# Designing a nanobody against a plasmid stabilization protein

The target was a plasmid stabilization protein from the Nitrospinae/Tectomicrobia group.

Target sequence: MIPVIFHQDAEAELKEAIAYYERQRAGLGISFQTEVEEAVQLIQQNPRRFPRHHEFGLRGYQTKRFPYTIFYLELDEAAWIVAVAHQRRRPGYWAHRISM

Starting nanobody, numbered sequentially along the chain: QVQLQESGGGLVQPGGSLRLSCAASGLTSIIIITGWFRQAPGKEREFVAMIISGSDYTDYADSVKGRFTISRDNGKNTVYLQMDSLKPEDTAVYYCAAKTGGIYLSVRANGQVSWGQGTQVTVSS

The two are predicted to dock like this:
């Protein structure tokens, strides 16, 4: 298993989504967190598992029960989680995160 | 802490080529992005090029697109900047930079940037 690195804004997006769903119903935020953690484990086992998007070469996992896409890049020895993106957000709003 | 060592600078005639190298050592952190910046006398340091480790995504400043190429060694410890069709305006000190993250699971990428010492490139008749 390779290590995973979250961009600080991706971590914030995850925490905010968990809090949002927990406010909607007790335990719902935990269900979201669990699905994200399972997806991250799949990425760690095979970082090439999910398809690339055209523009930046990022790979995406769409959550099954929630309207979120996890955008990530494979690095040489890690997976870099760039965004935990609600599907209604403007496509590519996270693009500045992959610059110096 | 990542340590970066540039090499390959020098004096070259206009239209000439140089290849800069950036060797990384002291890898206690994961390199996410490696880039090149430059600073001409009396000017601000400016972005030149970058490459993301493992994905081969690259980006360039408009002023160097089509003339400069960033690439990586198969061994992953060295990043190159191939500079072709050099102009006097490319004269600067060139710096290698690396954005790193931690090596533990779920570690935040805080955008910590390590810099090399710089290598002089001079393009003159």
């Amino acid at each position: 298993m390779i290590p995973v690195i979250f961009h600080q804004d991706a971590e914030a997006e995850l925490k905010e989504a968990i809090a949002y769903y927990e406010r909607q119903r007790a335990g719902l935020g935990i269900s979201f967190q669990t699905e994200v953690e399972e997806a991250v484990q799949l990425i760690q086992q095979n970082p090439r598992r999910f398809p690339r998007h055209h523009e930046f070469g990022l790979r995406g996992y769409q959550t099954k029960r929630f309207p979120y896409t996890i955008f990530y890049l494979e690095l040489d020895e890690a997976a870099w989680i760039v965004a935990v993106a609600h599907q209604r957000r403007r496509p590519g709003y996270w693009a500045h995160r992959i610059s110096m | 802490q990542v340590q970066l060592q540039e090499s390959g600078g020098g004096l070259v005639q206009p239209g000439g080529s140089l290849r800069l190298s950036c060797a990384a050592s002291g890898l206690t952190s994961i390199i996410i992005i490696t880039g090149w910046f430059r600073q001409a006398p009396g000017k601000e340091r400016e972005f030149v090029a970058m490459i993301i480790s493992g994905s081969d995504y690259t980006d360039y400043a408009d002023s160097v697109k089509g003339r400069f190429t960033i690439s990586r060694d198969n061994g992953k410890n060295t990043v190159y900047l191939q500079m072709d069709s050099l102009k006097p305006e490319d004269t600067a000190v060139y710096y290698c930079a690396a954005k790193t993250g931690g090596i533990y699971l779920s570690v935040r990428a805080n955008g910590q940037v390590s810099w090399g010492q710089g290598t002089q490139v001079t393009v003159s008749s």

All structures and binding effects here were computed rather than measured, and may be mistaken.

## Y57N

Predicted binding after Y57N was about the same. In the binder's CDR2, Tyr57 had packed against target Phe56 and Ile98. Asparagine lost Ile98 but stayed against Phe56 and hydrogen-bonded to its backbone, perhaps offsetting the missing ring. The starting sequence remained the best design so far.

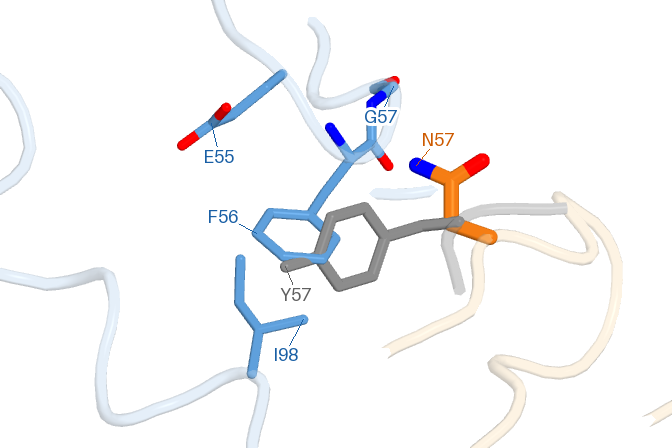
Y57N near target Phe56 and Ile98, with the old side chain gray, the new one orange and target residues blue. Throughout, dashed lines are the polar contacts of just the one model drawn; the text goes by what most predictions agree on, which may be fewer bonds.

## I32V + L105Q + S106W

I32V + L105Q + S106W probably made a worse binder and was not kept. In CDR1, Ile32 had rested on target Ile5, Leu75 and Trp80, while CDR3 residues Leu105 and Ser106 contributed little contact. Valine may have underfilled that hydrophobic patch, but the design had no reliable modelled position on the target, so the cause was uncertain.

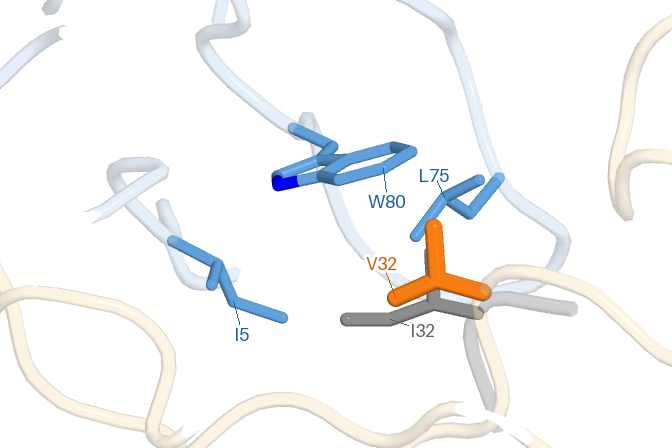
I32V beside target Ile5, Leu75 and Trp80.

## I52L + K99L

Once I52L + K99L was in the sequence, predicted affinity was lower, and the pair was dropped. Ile52 in CDR2 had touched target Leu73. Lys99 in CDR3 had lain against target Met100 and hydrogen-bonded to the backbone of target Ser99, a bond that a leucine side chain cannot make. No dependable complex emerged to show which replacement mattered.

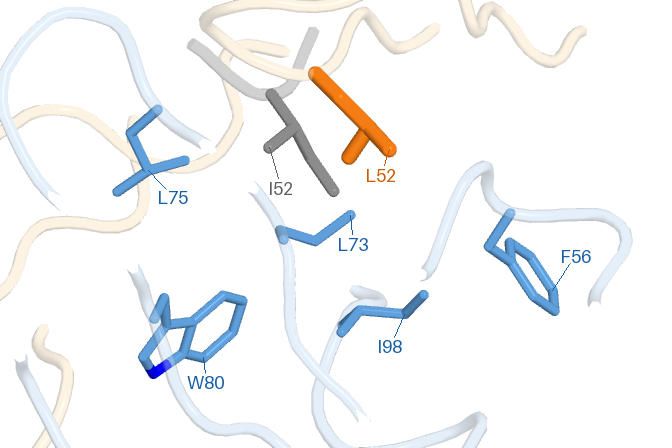
I52L with target Phe56, Leu73 and Ile98.

## A97M

A97M rendered the binder less sticky in the prediction and was discarded. Ala97, at the base of CDR3, had only grazed target Met100, and the methionine design could not be placed with confidence. This position usually faces into a nanobody's fold, where a long side chain may not fit.

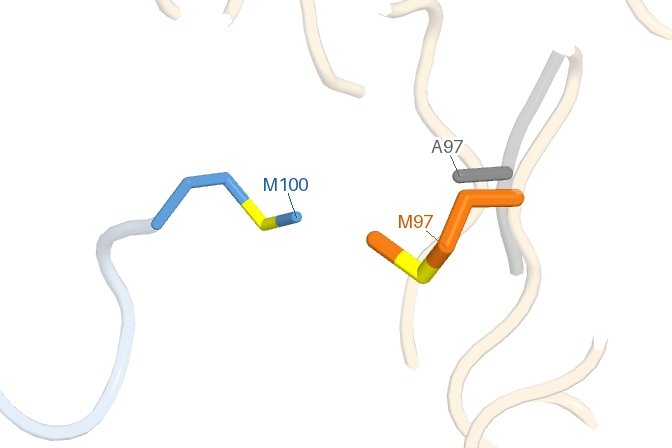
A97M near target Met100.

## A97F

As a variant of the best design so far, A97F was a weaker predicted binder and was also discarded. It too lacked a trustworthy bound structure. Both a flexible chain and a rigid ring had now fared poorly in place of Ala97, suggesting little room despite the hydrophobic target Met100 nearby.

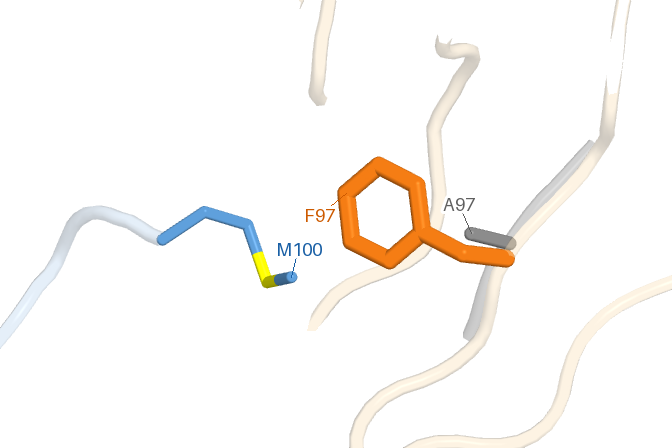
A97F near target Met100.

## I30F + I52M + I103Q

Predicted binding after I30F + I52M + I103Q was weaker, and none was kept. Ile30 in CDR1 had packed against target Ile5 and Ala78, Ile52 had met target Leu73, and Ile103 in CDR3 had brushed target Pro3. Changing the shape or polarity of these side chains may have spoiled the hydrophobic fit, although the new arrangement was too uncertain to read.

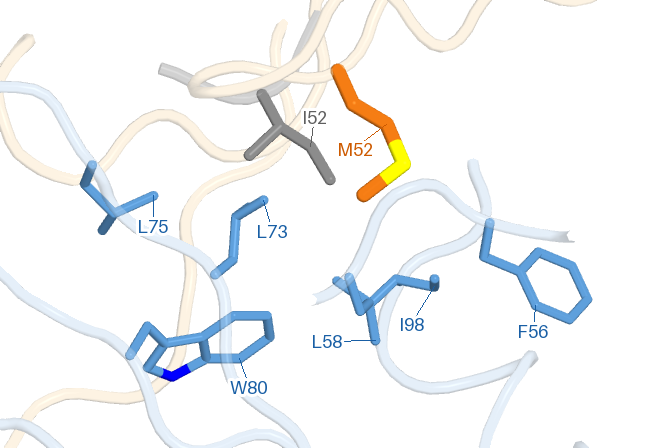
I52M among target Phe56, Leu73 and Trp80.

## I30F + S53V + V107L

I30F + S53V + V107L probably gave a poorer binder and was set aside. Ser53 in CDR2 had skirted target Glu74, Leu75 and Asp76, while Val107 in CDR3 had paired backbones with target Val4 and Phe6. No convincing complex was found. I30F was common to this design and the previous one, but was never tested alone.

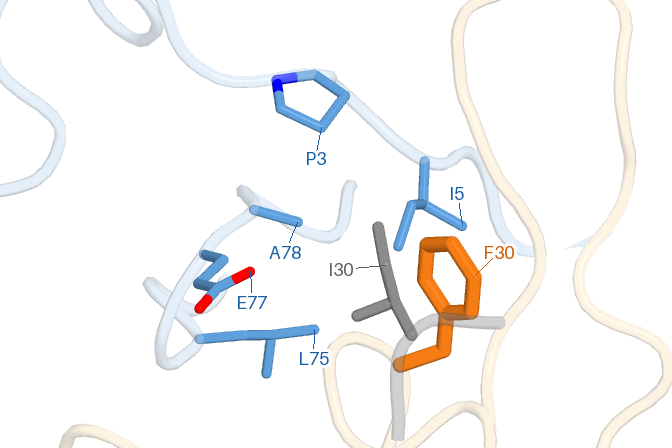
I30F near target Ile5, Leu75 and Ala78.

## I52W

With I52W in the sequence, expected affinity fell, so Ile52 stayed. Its contact with target Leu73 gave way to an unresolved binding arrangement. Tryptophan is also hydrophobic, so the likely problem was shape: this spot may suit isoleucine's compact, branched chain.

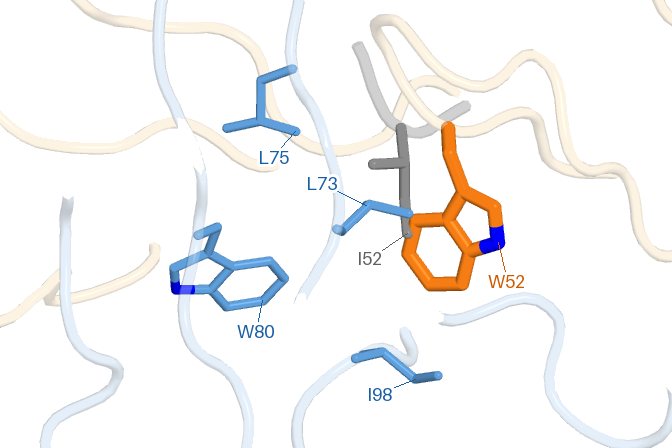
I52W beside target Leu73, Leu75 and Trp80.

## I52T + Y57S + L105I

I52T + Y57S + L105I left the binder less sticky in the model and was not adopted. Small polar residues offered less surface for target Leu73, Phe56 and Ile98, while binder Leu105 had no stable contact to lose. Without a reliable complex this explanation was tentative, though every design replacing Ile52 had fared worse.

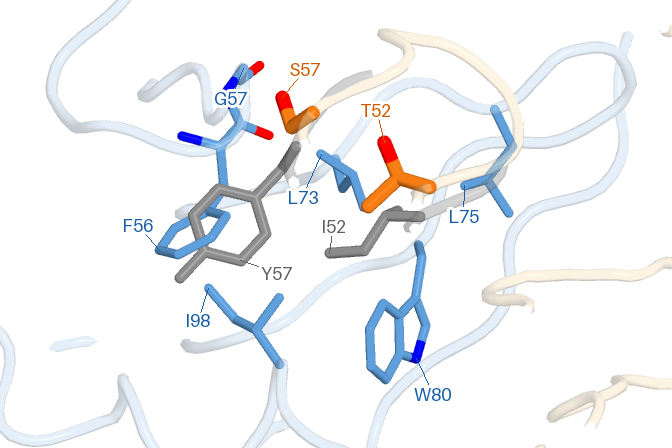
Y57S and I52T facing target Phe56, Leu73 and Ile98.

## I32K + Y57M + A98W

Compared with the best design so far, I32K + Y57M + A98W was a weaker predicted binder and was dropped. Lysine brought charge to a position facing target Ile5, Leu75 and Trp80. Methionine replaced the ring against target Phe56, and tryptophan added bulk in CDR3 near target Met100. Any of these could have contributed, and no credible placement emerged.

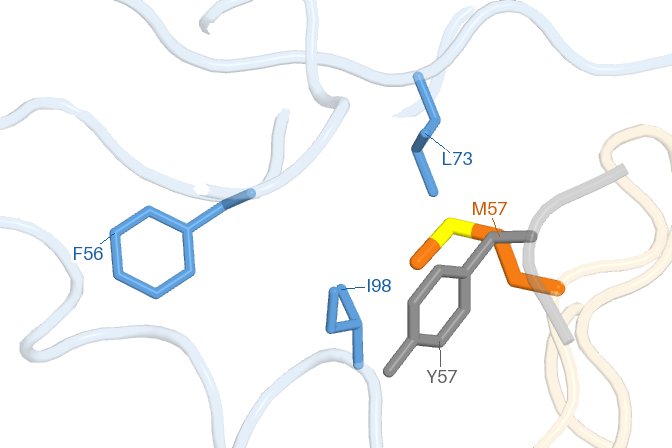
Y57M near target Phe56 and Ile98.

## G54E + Y104R + L105F

Modelled binding after G54E + Y104R + L105F was weaker, and the design was left behind. The backbone of CDR2 Gly54 had hydrogen-bonded to target Asp76, whereas Tyr104 and Leu105 in CDR3 hardly engaged the target. A side chain at position 54 may have disturbed the loop, but the complex was too uncertain to tell.

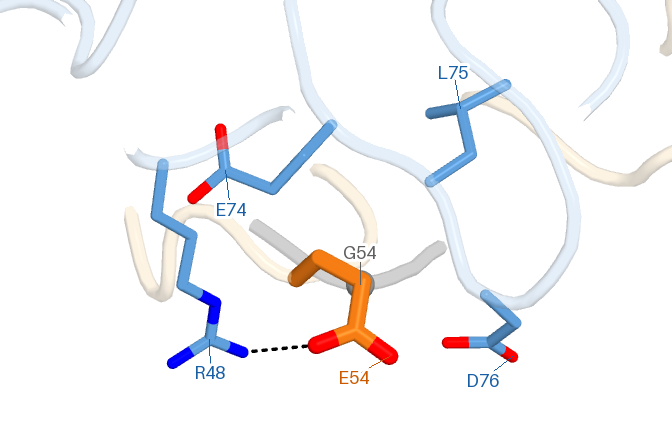
G54E near target Glu74, Leu75 and Asp76.

## R108T

R108T was probably a neutral change and was not carried forward. Arg108 in CDR3 had formed a salt bridge with target Glu11 while sitting close to the positive target Lys15. Threonine only skimmed that region. Losing an attraction and a repulsion together may have left the balance even.

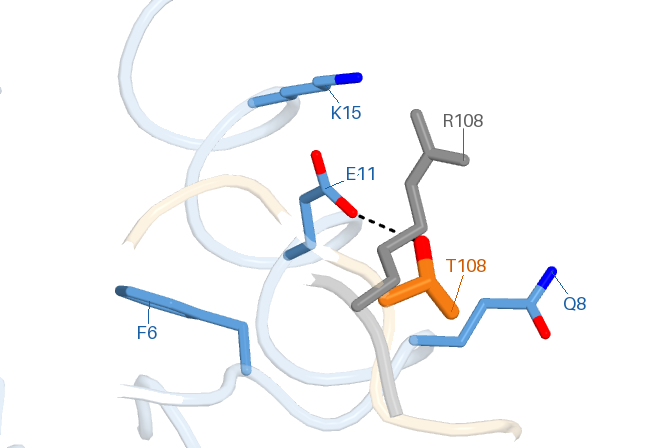
R108T near target Glu11 and Lys15.

## G101I

Once G101I was in the sequence, predicted affinity was higher, making this the best design so far. Gly101 in CDR3 had scarcely reached target Ile5, whereas isoleucine packed against both Ile5 and Trp80. It plausibly filled vacant space over these hydrophobic strand residues. Binder Ile30 meanwhile moved from target Ile5 and Ala78 to Leu75.

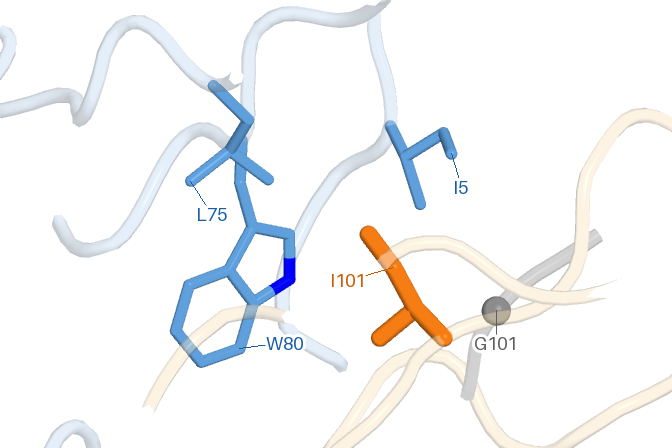
G101I beside target Ile5, Leu75 and Trp80.

## G54L + Y57D

G54L + Y57D made the binder less sticky by prediction and was not retained. Gly54 now touched the target only lightly, and leucine added packing against target Glu74 and Leu75. Asp57 kept tyrosine's contacts with target Phe56 and Gly57 and hydrogen-bonded to the Gly57 backbone. However, framework Arg72 lost its salt bridge to target Asp76. That loss, or the loss of glycine's flexibility, may have outweighed the gains.

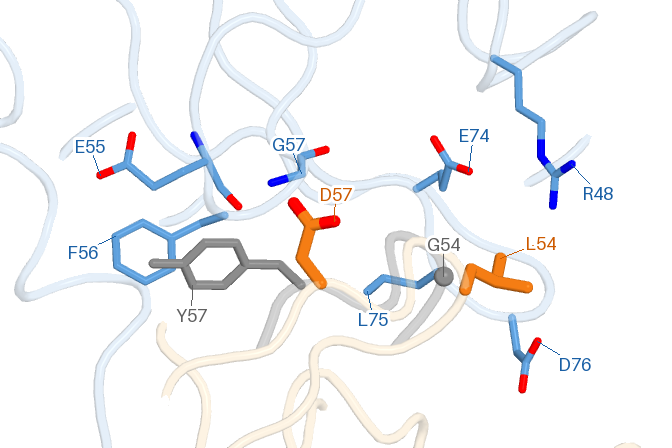
G54L and Y57D with target Phe56, Gly57, Glu74 and Leu75.

## I33A + V107H + A109R

As a variant of the G101I design, I33A + V107H + A109R was a stronger predicted binder and became the best design so far. In CDR3, Arg109 kept alanine's backbone hydrogen bond to target Trp80, packed against target Ile5 and Phe6, and formed a salt bridge with target Glu11. Val107 had by then lost steady contact, and histidine only brushed target Gln8.

In CDR1, Ala33 gave up isoleucine's packing against target Ile98 and Met100, while binder Met50 gained target Phe56 and Met100. Arginine's long chain and charged tip offered an appealing explanation, but no replacement was tested separately.

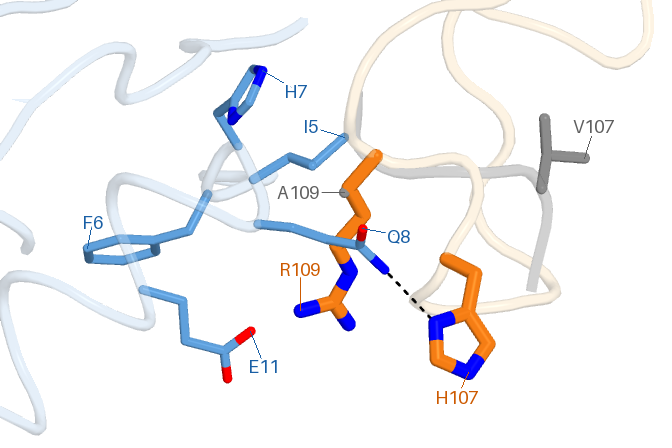
A109R and V107H near target Ile5, Phe6, Gln8 and Glu11.

## G111P

Predicted binding after G111P was essentially unchanged, so Gly111 stayed. Proline packed against target His7 and Trp80, where this CDR3 glycine had made no lasting contact. Other contacts shifted, including loss of the bond from the binder's Gly54 backbone to target Asp76, and the gains and losses may have cancelled.

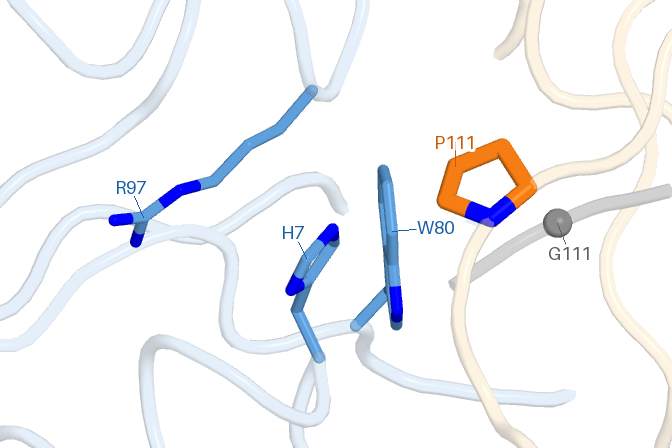
G111P beside target His7 and Trp80.

## S106P + R108T

S106P + R108T probably made a better binder and became the best design so far. Proline removed the backbone hydrogen bond from Ser106 to target Gln8, and Arg108 had already lost steady contact. Neither new residue engaged the target, so local contacts did not explain the gain.

Elsewhere, binder Ile52 gained target Phe56 and Ile98, and the binder's Gly54 backbone switched from target Asp76 to Arg52. Proline may have stiffened CDR3 favorably, but R108T had been neutral only in a different background, so the credit could not be divided.

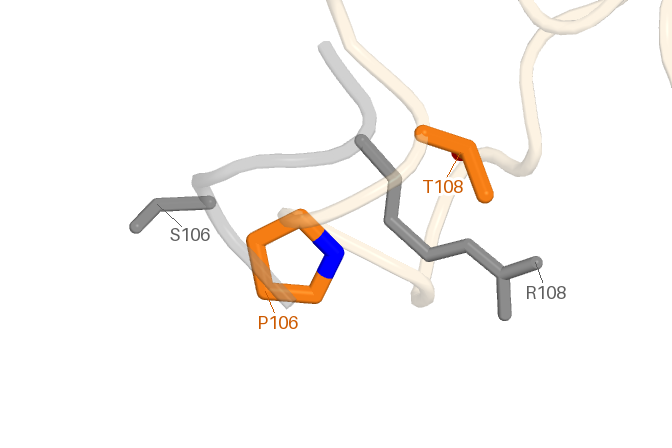
S106P and R108T, with no target residue close enough to be drawn.

## G111P + V113Y

With G111P + V113Y in the sequence, predicted affinity was far lower, and the pair was rejected. Pro111 again met target His7 and Trp80, and Tyr113 in CDR3 packed against target Met100, which valine had barely reached. Yet binder Lys99 lost Met100, Arg109 lost its backbone bond to target Trp80, and Asn110 stopped packing against target His7. The new contacts apparently displaced more useful ones. G111P's earlier neutrality cast suspicion on tyrosine, although the background had changed.

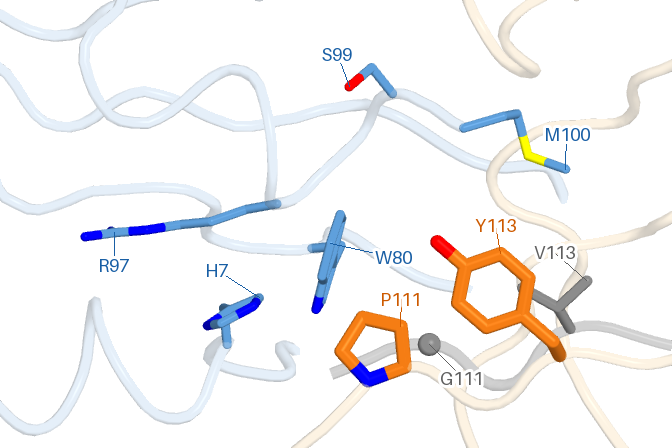
G111P and V113Y with target His7, Trp80 and Met100.

## G102L + N110S

G102L + N110S rendered the binder far less sticky in the prediction and was not kept. Asn110 in CDR3 had packed against target His7 and hydrogen-bonded to His7 and Gln8, including the Gln8 backbone. The shorter serine kept only glancing contact. Leu102 found no stable partner, and neighboring Ile101 lost target Ile5. Either disruption could have driven the decline.

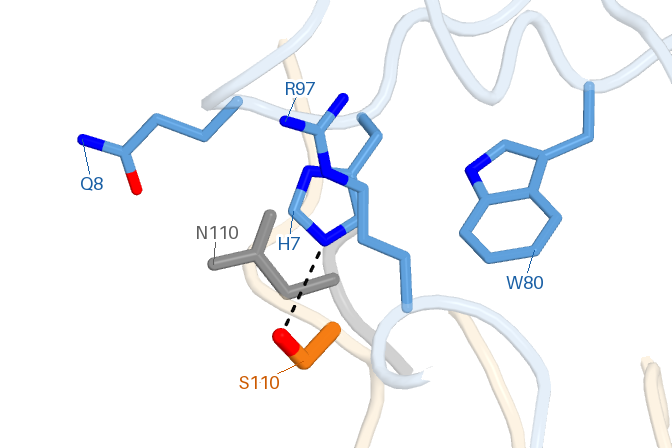
N110S near target His7, Gln8 and Arg97.

## What this target wants from a binder

The best design overall carried I33A + G101I + S106P + V107H + R108T + A109R. It was predicted to bind far better than the starting nanobody, with moderate confidence in the modelled interface.

Final sequence: QVQLQESGGGLVQPGGSLRLSCAASGLTSIIIATGWFRQAPGKEREFVAMIISGSDYTDYADSVKGRFTISRDNGKNTVYLQMDSLKPEDTAVYYCAAKTIGIYLPHTRNGQVSWGQGTQVTVSS

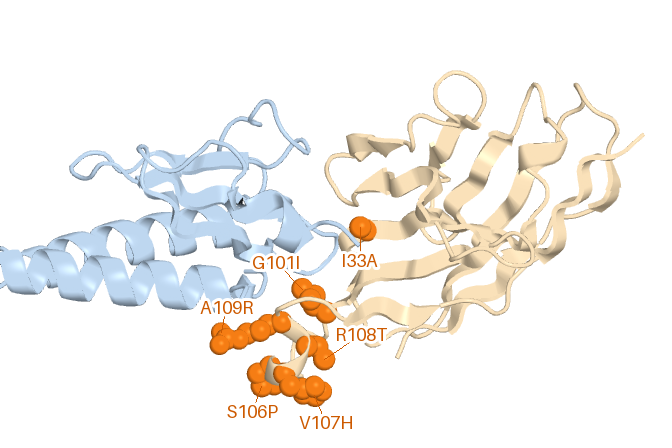
The final complex, with the target pale blue, the binder pale orange and side chains that differ from the start as orange spheres.

The predictions favored branched hydrophobic side chains over the target's strands. Binder Ile101, the only replacement that helped by itself, covered target Ile5 and Trp80, supported by Ile32 and Ile103. Binder Ile30 met target Leu75, and Ile52 fitted against target Phe56, Leu73 and Ile98. At the target's C-terminus, binder Phe37 and Met50 packed against Met100, while Lys99 hydrogen-bonded to the backbone.

Around target His7, Gln8 and Glu11, the models favored polar partners: an amide at binder position 110 for hydrogen bonds and a long, positive side chain at 109 for the salt bridge. Binder positions 57 and 108 each tolerated a smaller polar residue.

The predictions disfavored bulk at binder position 97 and tryptophan at 52. More tentatively, because the replacements came in groups, they argued against altering Ile30, Ile32, Gly54 or Asn110, and against adding contacts that displaced the existing hold on target His7, Trp80 and Met100.